The target was Carrier domain-containing protein, from Sphingomonadales.

Target sequence: MDGRSGRGRSRHPHSAGPLPISPPPPNAAPIIRIWNGEKDGVATKQTADQAVRQVLGDTLGLSAERVAAFDADTPLFGALPELDSMAVAGVLTELEDRLGILIEDDEVDGDMLETFGALTDFVAARMPG

Starting nanobody, numbered sequentially along the chain: EVQLVESGGGLVQPGGSLTLSCAASGFPFPVPIMAWYRQAPGKKRELVAGIFINTGENYADSVKGRFTISRDNAKNSVYLQMNSLRAEDTAVYYCAAITSAEKKSSRLTLYWGQGTLVTVSS

Predicted starting complex, target first:
Amino acid sequence: MDGRSGRGRSRHPHSAGPLPISPPPPNAAPIIRIWNGEKDGVATKQTADQAVRQVLGDTLGLSAERVAAFDADTPLFGALPELDSMAVAGVLTELEDRLGILIEDDEVDGDMLETFGALTDFVAARMPG
Amino acid sequence: EVQLVESGGGLVQPGGSLTLSCAASGFPFPVPIMAWYRQAPGKKRELVAGIFINTGENYADSVKGRFTISRDNAKNSVYLQMNSLRAEDTAVYYCAAITSAEKKSSRLTLYWGQGTLVTVSS
């Protein structure tokens, strides 16, 4: 029996969100995959943006509204009192954990933390793809 | 074996100056973030100043304009120039390093020195 109706039986933890209703038809493939060709760079940047917002909010205790208002020019280190040198370690560790990226010690400096945009660019450059 | 060794503490009159030094050894070189914290009697430890390996510094509001943090990356050392000292600056000052324990690890960990006492008193 396919796991559709018996979704509770899935021993295998593959993204139990049930199978996608149907595999996307190849050539009617979602316009998002082929036509837009949302280049890996664009999708990676949006993923980095979302992750950085979430990590900043979670790690620094900022409200969802406050982090949603950040833009590329929003100053961070030196301007955001919650982001001191100790908080930086927590932020970078969470980014590594959530995104599966590696941030080496010699890559850490104030330039990459100067603005929200600088941090998202830094993260996007290290994401797989 | 990792070590942080502070020095330069002592007794100084209000308005005076001191320079604290901290030498880090046994860490992966270079250490990306070094900092000074302080703990006054009966208070919790607080950040005084932090500095990145290349650029970027931050200071507690209570010391801005009076204290300057700097570092010598070749020696893995950090310094705190304290000017215009006040009685409320009396504390044990701790050097801190925020870095990986091993070269292959990406987990930043906070390491402490043993502290050096600064007393500002007439």
């Amino acid at each position: 029996m396919d796991g559709r109706s018996g979704r509770g039986r899935s021993r295998h933890p593959h993204s139990a969100g049930p199978l996608p209703i149907s595999p996307p038809p190849p050539n009617a493939a979602p316009i998002i995959r082929i036509w837009n060709g949302e280049k890996d760079g664009v999708a990676t940047k949006q993923t980095a943006d979302q992750a950085v917002r979430q990590v900043l909010g979670d790690t620094l205790g900022l409200s969802a509204e406050r982090v949603a208002a950040f833009d590329a020019d929003t100053p961070l280190f030196g301007a955001l009192p919650e982001l001191d040198s100790m908080a930086v370690a927590g932020v970078l560790t969470e980014l590594e954990d959530r995104l599966g990226i590696l941030i080496e010690d010699d890559e850490v400096d104030g330039d990459m933390l100067e603005t929200f945009g600088a941090l998202t660019d830094f993260v996007a450059a290290r994401m797989p793809g | 074996e990792v070590q942080l060794v502070e020095s330069g503490g002592g007794l100084v009159q209000p308005g005076g100056s001191l320079t604290l030094s901290c030498a880090a050894s046994g860490f992966p070189f270079p250490v990306p973030i070094m900092a000074w914290y302080r703990q006054a009697p009966g208070k919790k430890r607080e950040l005084v100043a932090g500095i990145f390996i290349n650029t970027g510094e931050n200071y507690a509001d209570s010391v801005k304009g009076r204290f300057t943090i700097s570092r010598d990356n070749a020696k893995n050392s950090v310094y705190l120039q304290m000017n215009s000292l006040r009685a409320e600056d009396t504390a044990v000052y701790y050097c801190a390093a925020i870095t990986s324990a091993e070269k292959k690890s990406s987990r930043l960990t906070l390491y402490w020195g043993q502290g050096t006492l600064v007393t500002v008193s007439s």

All structures, and all gains and losses in binding, were computed rather than measured.

The binder mutation p.Asn58Asp merited attention because it improved predicted binding. In CDR2, Asn58 had rested against target Phe77, and the similarly shaped but negatively charged aspartate did the same, so this contact did not explain the gain. The design became the baseline.

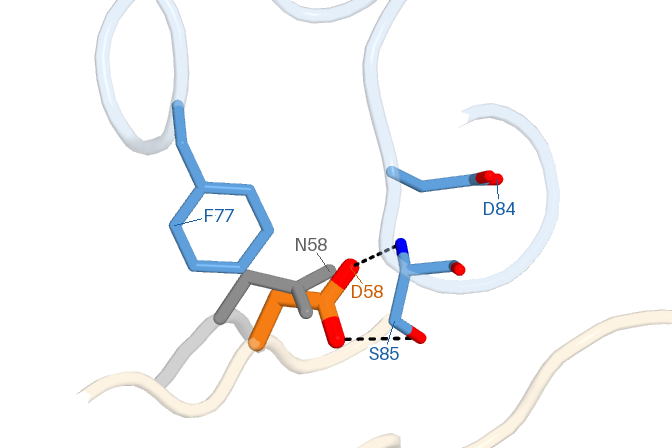
The p.Asn58Asp site, with the old side chain in gray, the new one in orange, and target Phe77, Asp84 and Ser85 in blue. These views use one predicted model apiece and draw its polar contacts as dashes; the discussion ignores those that don't recur across predictions.

Judged against the baseline, the design with p.Phe52Tyr and p.Glu57Leu in CDR2 had a far looser predicted hold. Binder Phe52 had lain against target Phe77, Val108, Asp109, Gly110 and Leu113, whereas binder Glu57 had only grazed target Phe77. No reliable pose emerged. A tyrosine hydroxyl may have been costly to bury in that largely nonpolar patch, but neither mutation was tested alone. Both were dropped.

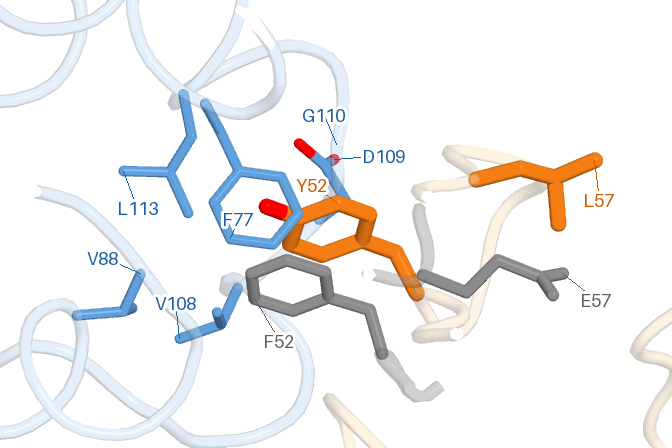
Mutations p.Phe52Tyr and p.Glu57Leu, with target Phe77, Val88, Val108 and Leu113.

With p.Gly56Glu and p.Asp58Asn in CDR2, the binder was predicted to bind less tightly. Its Gly56 had made no stable contact, and its Asp58 had touched target Phe77. The new design could not be placed with confidence and was set aside. Undoing the earlier gain plausibly contributed, as might replacing a flexible glycine with an acid near an acidic surface.

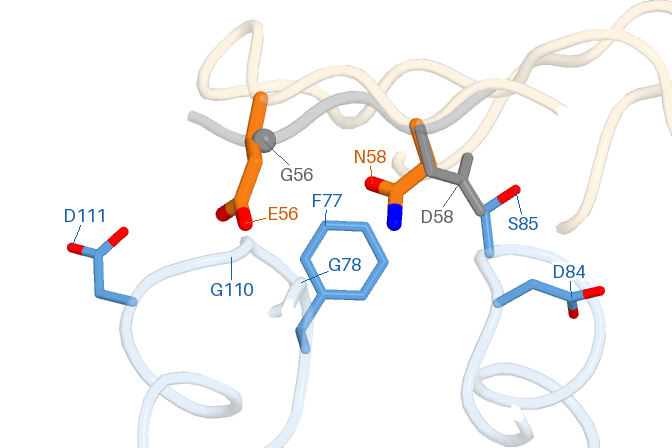
Mutations p.Gly56Glu and p.Asp58Asn, laid onto the earlier pose beside target Phe77, Asp84, Ser85 and Asp111.

Set against the baseline, the CDR2 combination of p.Phe52Tyr, p.Thr55Asp and p.Gly56Met gave weaker computed binding. Besides altering the aromatic contact and the glycine, it replaced binder Thr55, whose backbone had hydrogen-bonded to target Asp109 and Gly110. Repulsion between the new aspartate and target Asp109 was conceivable, but there was no trustworthy pose to support it. The baseline stood.

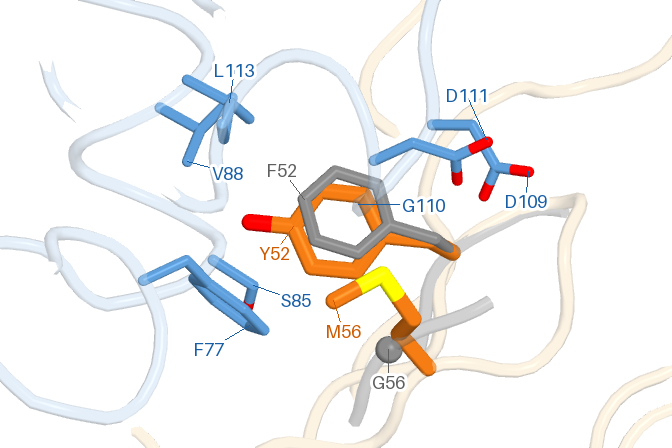
Mutations p.Phe52Tyr and p.Gly56Met, laid onto the earlier pose beside target Phe77, Asp109, Gly110 and Leu113.

The binder was changed by p.Phe52Tyr in CDR2 and by p.Ser100Arg and p.Leu110Met in CDR3, and what followed was a predicted impairment. Binder Ser100 had hydrogen-bonded to target Asp105 through both backbone and side chain, and binder Leu110 had met target Met86. The new contacts were uncertain, and the design was discarded. Tyrosine at 52 was again a suspect, though never isolated.

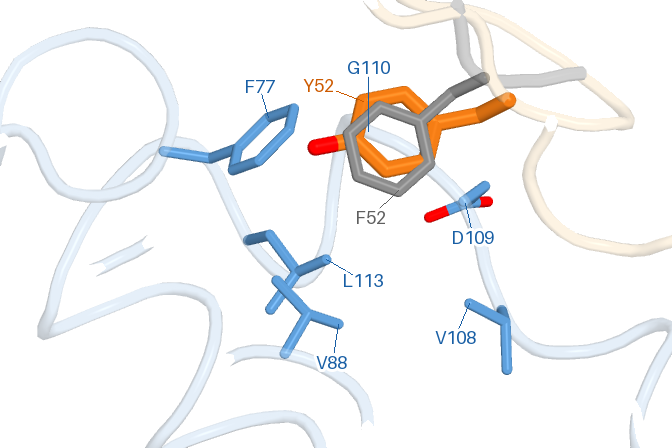
Mutation p.Phe52Tyr, with target Phe77, Val88, Val108 and Leu113.

The design combining p.Pro32Phe, p.Glu57Thr and p.Ser106Gly, one in each CDR, was classed as sharply lowering predicted affinity. Binder Pro32 had sat against target Asp105 and Val108, binder Glu57 had brushed target Phe77, and binder Ser106 had met target Leu102. Losing a proline and adding a glycine may have loosened the loops, but no dependable pose was found. None was kept.

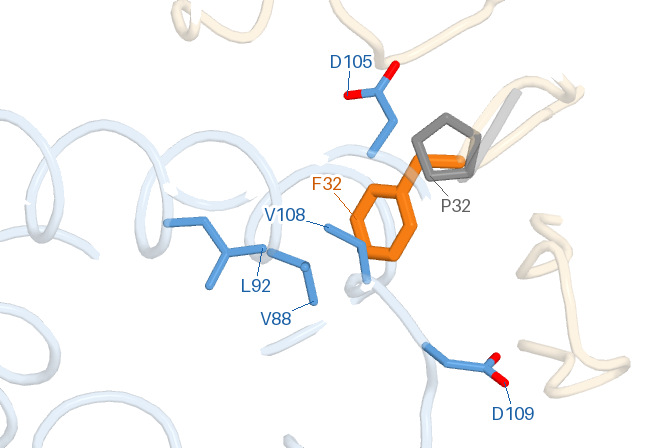
Mutation p.Pro32Phe, laid onto the earlier pose near target Asp105 and Val108.

The CDR3 pair p.Ser100Ile and p.Leu108Pro merited attention because it improved modelled binding. Binder Ile100 gave up serine's side-chain hydrogen bond to target Asp105, kept the backbone bond and reached target Ala89. Binder residue 108 moved from target Leu92 to Ala89. As the pose shifted, the backbone of binder Ala101 bonded to target Asp105, while binder Ile33 and Ile98 lost contacts. A better nonpolar match to the target helix was a reasonable inference for the pair, which entered the baseline.

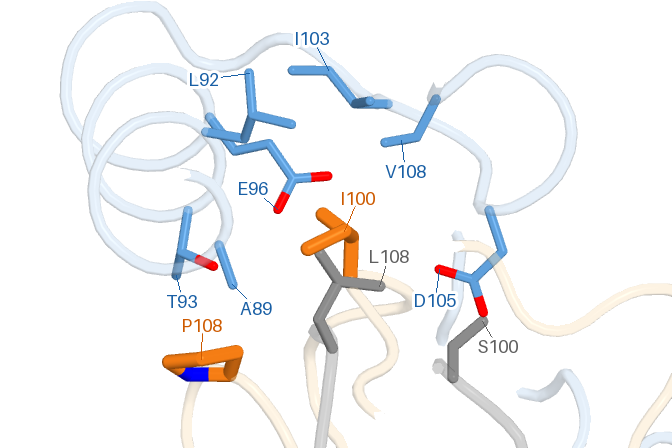
Mutations p.Ser100Ile and p.Leu108Pro, with the old binder laid onto the new pose beside target Ala89, Leu92 and Asp105.

Compared with this baseline, the design with p.Glu57Tyr and p.Asp58Ser in CDR2 and p.Lys104Gln in CDR3 had a much looser predicted grip. Binder Glu57 and Lys104 had scarcely met the target. Binder Asp58, however, now lay against target Phe77, Asp84 and Ser85, hydrogen-bonding to that serine's backbone and side chain. A shorter residue might have lost those bonds, although the new geometry remained unresolved. The mutations were dropped.

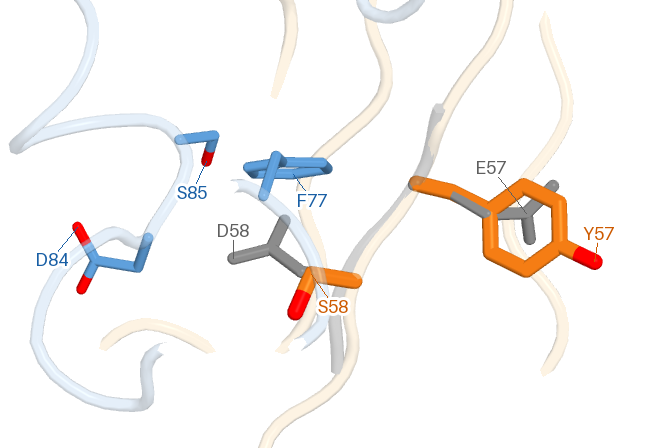
Mutations p.Glu57Tyr and p.Asp58Ser, laid onto the earlier pose beside target Phe77, Asp84 and Ser85.

With p.Val31Arg in CDR1, p.Ile53Asn in CDR2 and p.Arg107Gly in CDR3, the binder was predicted to bind far more tightly. Its Ile53 had only skimmed target Asp105, Val108 and Asp109, whereas asparagine hydrogen-bonded to the backbone of target Asp106. Binder Arg31 brought a positive charge into light contact with target Asp105 and Asp106, where valine had made no stable contact. Binder residue 107 grazed target Thr93 before and after.

The pose shifted again. Binder Pro30, Ile33 and Asn54 gained contacts with target Asp106, Val108 and Asp109, respectively, while binder Pro32 lost its packing and Ala101 its hydrogen bond. Better polar complementarity to this acidic stretch may have helped, but no single mutation could be credited. All three joined the baseline.

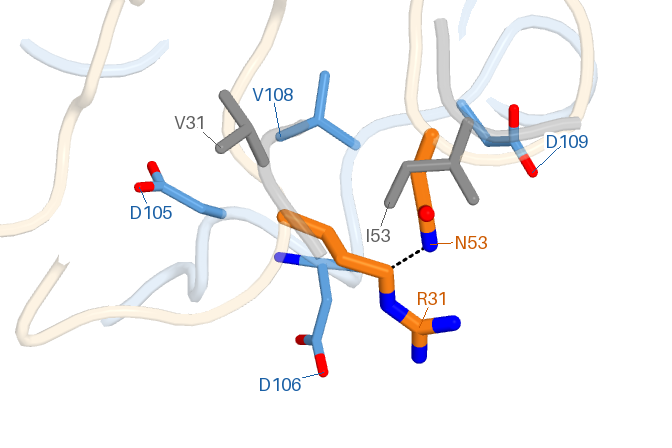
Mutations p.Val31Arg and p.Ile53Asn, with target Asp105, Asp106, Val108 and Asp109.

Relative to that baseline, p.Pro30Ser, p.Asp58Asn and p.Ile100Thr together gave far weaker computed binding. In a shifted pose, Ser30 of CDR1 only brushed target Asp106, on which proline had rested. Binder Asn58 kept target Phe77 and a bond to the Ser85 side chain but lost the bond to its backbone. Binder Thr100 added a hydrogen bond to target Asp105 but let go of target Thr93 and Ile103. The added bond apparently could not repay these losses, and the design was discarded.

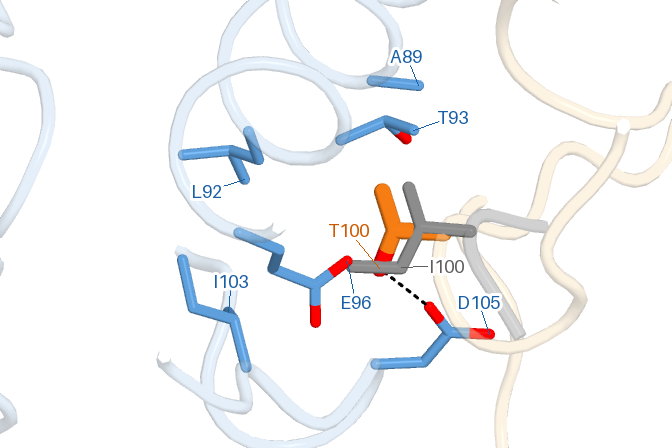
Mutation p.Ile100Thr, with the old binder laid onto the new pose beside target Ala89, Leu92, Thr93, Ile103 and Asp105.

The binder was altered by p.Phe52Leu, p.Ile100Thr and p.Lys103Pro, and a large predicted impairment followed. Its Leu52 no longer reached target Gly110 or Leu113, and its Thr100 retained only target Ala89. Pro103 in CDR3 lost lysine's faint contact with target Leu102, and binder Asn54 lost its hydrogen bonds to target Asp109. Thinner packing in both nonpolar patches was a likely cause. The baseline was retained.

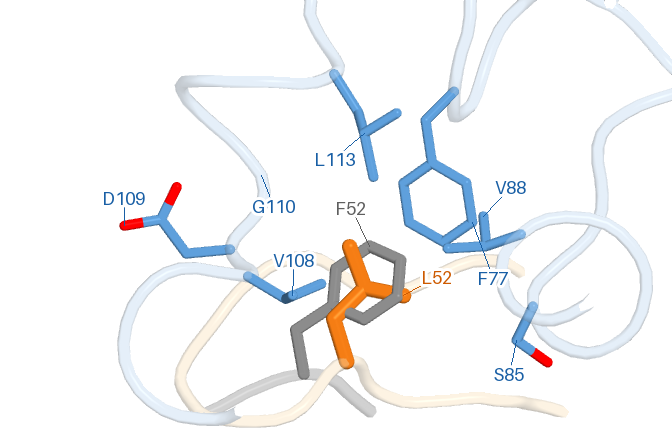
Mutation p.Phe52Leu, with target Phe77, Val88, Gly110 and Leu113.

On its own, p.Phe52Ile was classed as greatly lowering predicted affinity. Like leucine, isoleucine kept target Phe77, Val88, Val108 and Asp109 but missed Gly110 and Leu113. Binder Asn54 again lost its bonds to target Asp109, and new contacts from binder Phe29, Asn53 and Ile98 did not compensate. The site seemed to need the reach and flat shape of the ring as well as its hydrophobicity. Phenylalanine stayed.

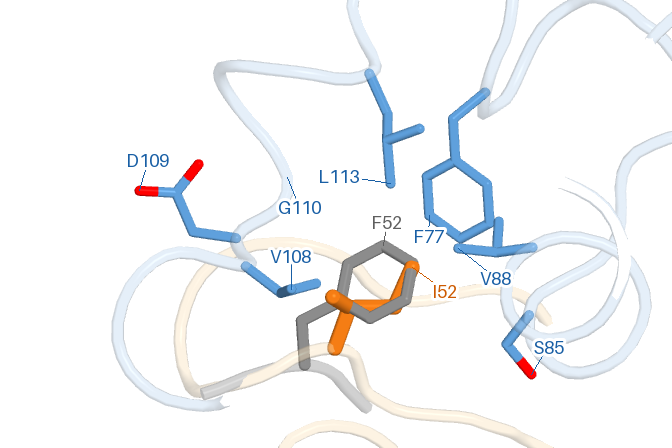
Mutation p.Phe52Ile, with target Phe77, Val108, Gly110 and Leu113.

The CDR1 mutation p.Pro32Phe merited attention because it severely impaired predicted binding. Both residues merely grazed target Asp105, and the losses lay elsewhere. Binder Pro30 left target Asp106, binder Thr55 lost a hydrogen bond to target Gly110, and binder Ile100 lost its packing against target Asp105. Added bulk or lost rigidity may have disturbed the neighboring loops. The mutation was not kept.

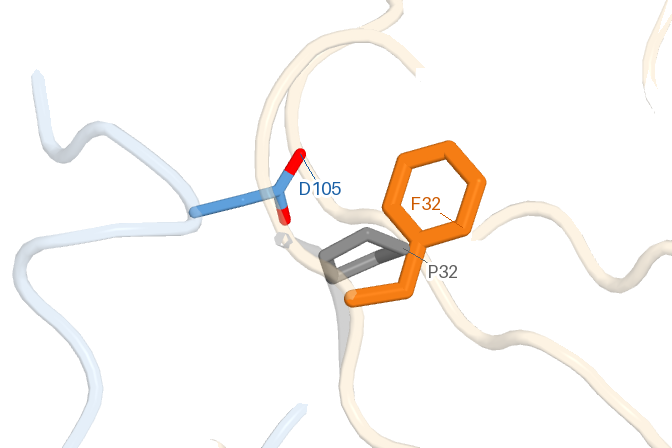
Mutation p.Pro32Phe, with target Asp105.

Judged against the baseline, the p.Pro32Ala design had a far looser modelled hold. Proline's light contact with target Asp105 hardly explained this, and the alanine design gave no reliable pose. Since small and large replacements both fared poorly, proline's restraint on the CDR1 backbone was a better explanation than size alone. Proline stayed.

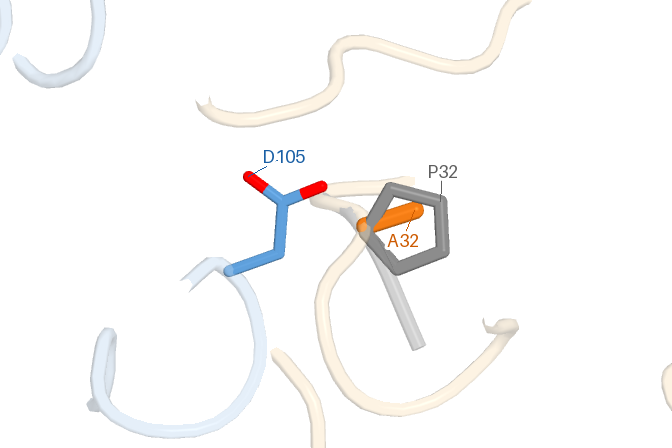
Mutation p.Pro32Ala, laid onto the earlier pose beside target Asp105.

With p.Phe29Tyr in CDR1 and p.Asn53His in CDR2, the binder was expected to bind less tightly. Its Tyr29 lost phenylalanine's marginal contact with target Asp105. Its His53 only brushed target Asp109, forfeiting asparagine's bond to the backbone of target Asp106. Binder Pro30, Ile33 and Thr55 also lost contacts. The bulkier ring may have been unable to copy the amide's geometry, though the two mutations were not separated. Neither was kept.

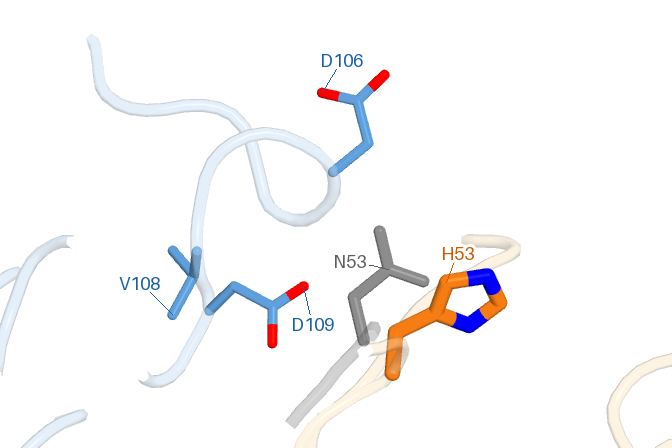
Mutation p.Asn53His, with target Asp106, Val108 and Asp109.

The best design overall carried p.Val31Arg, p.Ile53Asn, p.Asn58Asp, p.Ser100Ile, p.Arg107Gly and p.Leu108Pro. It was predicted to bind far better than the starting nanobody, with a confidently modelled interface.

Final sequence: EVQLVESGGGLVQPGGSLTLSCAASGFPFPRPIMAWYRQAPGKKRELVAGIFNNTGEDYADSVKGRFTISRDNAKNSVYLQMNSLRAEDTAVYYCAAITIAEKKSSGPTLYWGQGTLVTVSS

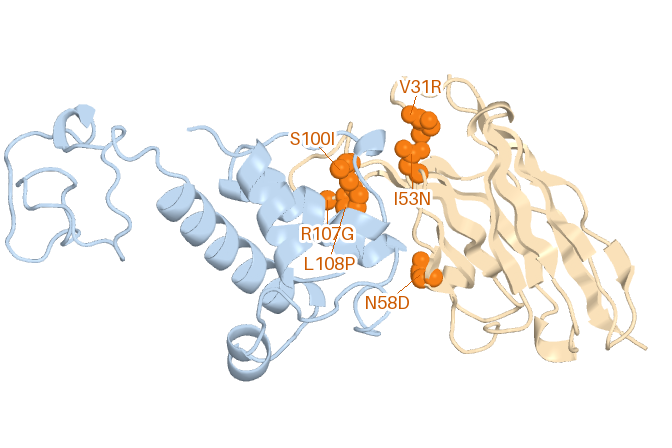
The whole final complex, with the target in pale blue, the binder in pale orange, and side chains that differ from the start as orange spheres.

Against this target, the predictions favored close nonpolar packing bordered by hydrogen bonds. Binder position 52 called for phenylalanine, spanning target Phe77, Val88, Val108, Gly110 and Leu113. The nonpolar binder pair Ile100 and Pro108 covered the target helix around Ala89 and Thr93, while binder Ile98 and Leu110 met target Met86. On the polar border, the favored arrangement bonded binder Asp58 to target Ser85, despite the like charge of target Asp84 nearby. Small neutral polar residues, binder Asn53, Asn54, Thr55 and Thr99, engaged the target stretch from Asp105 to Gly110, with binder Arg31 at its edge.

The predictions argued most directly against putting an aliphatic residue at binder position 52 and against replacing binder Pro32, however little it touched the target. Less certainly, because these mutations came in groups, they disfavored tyrosine at binder position 52, histidine at 53, serine at 58, threonine at 100 and large side chains in place of Gly56.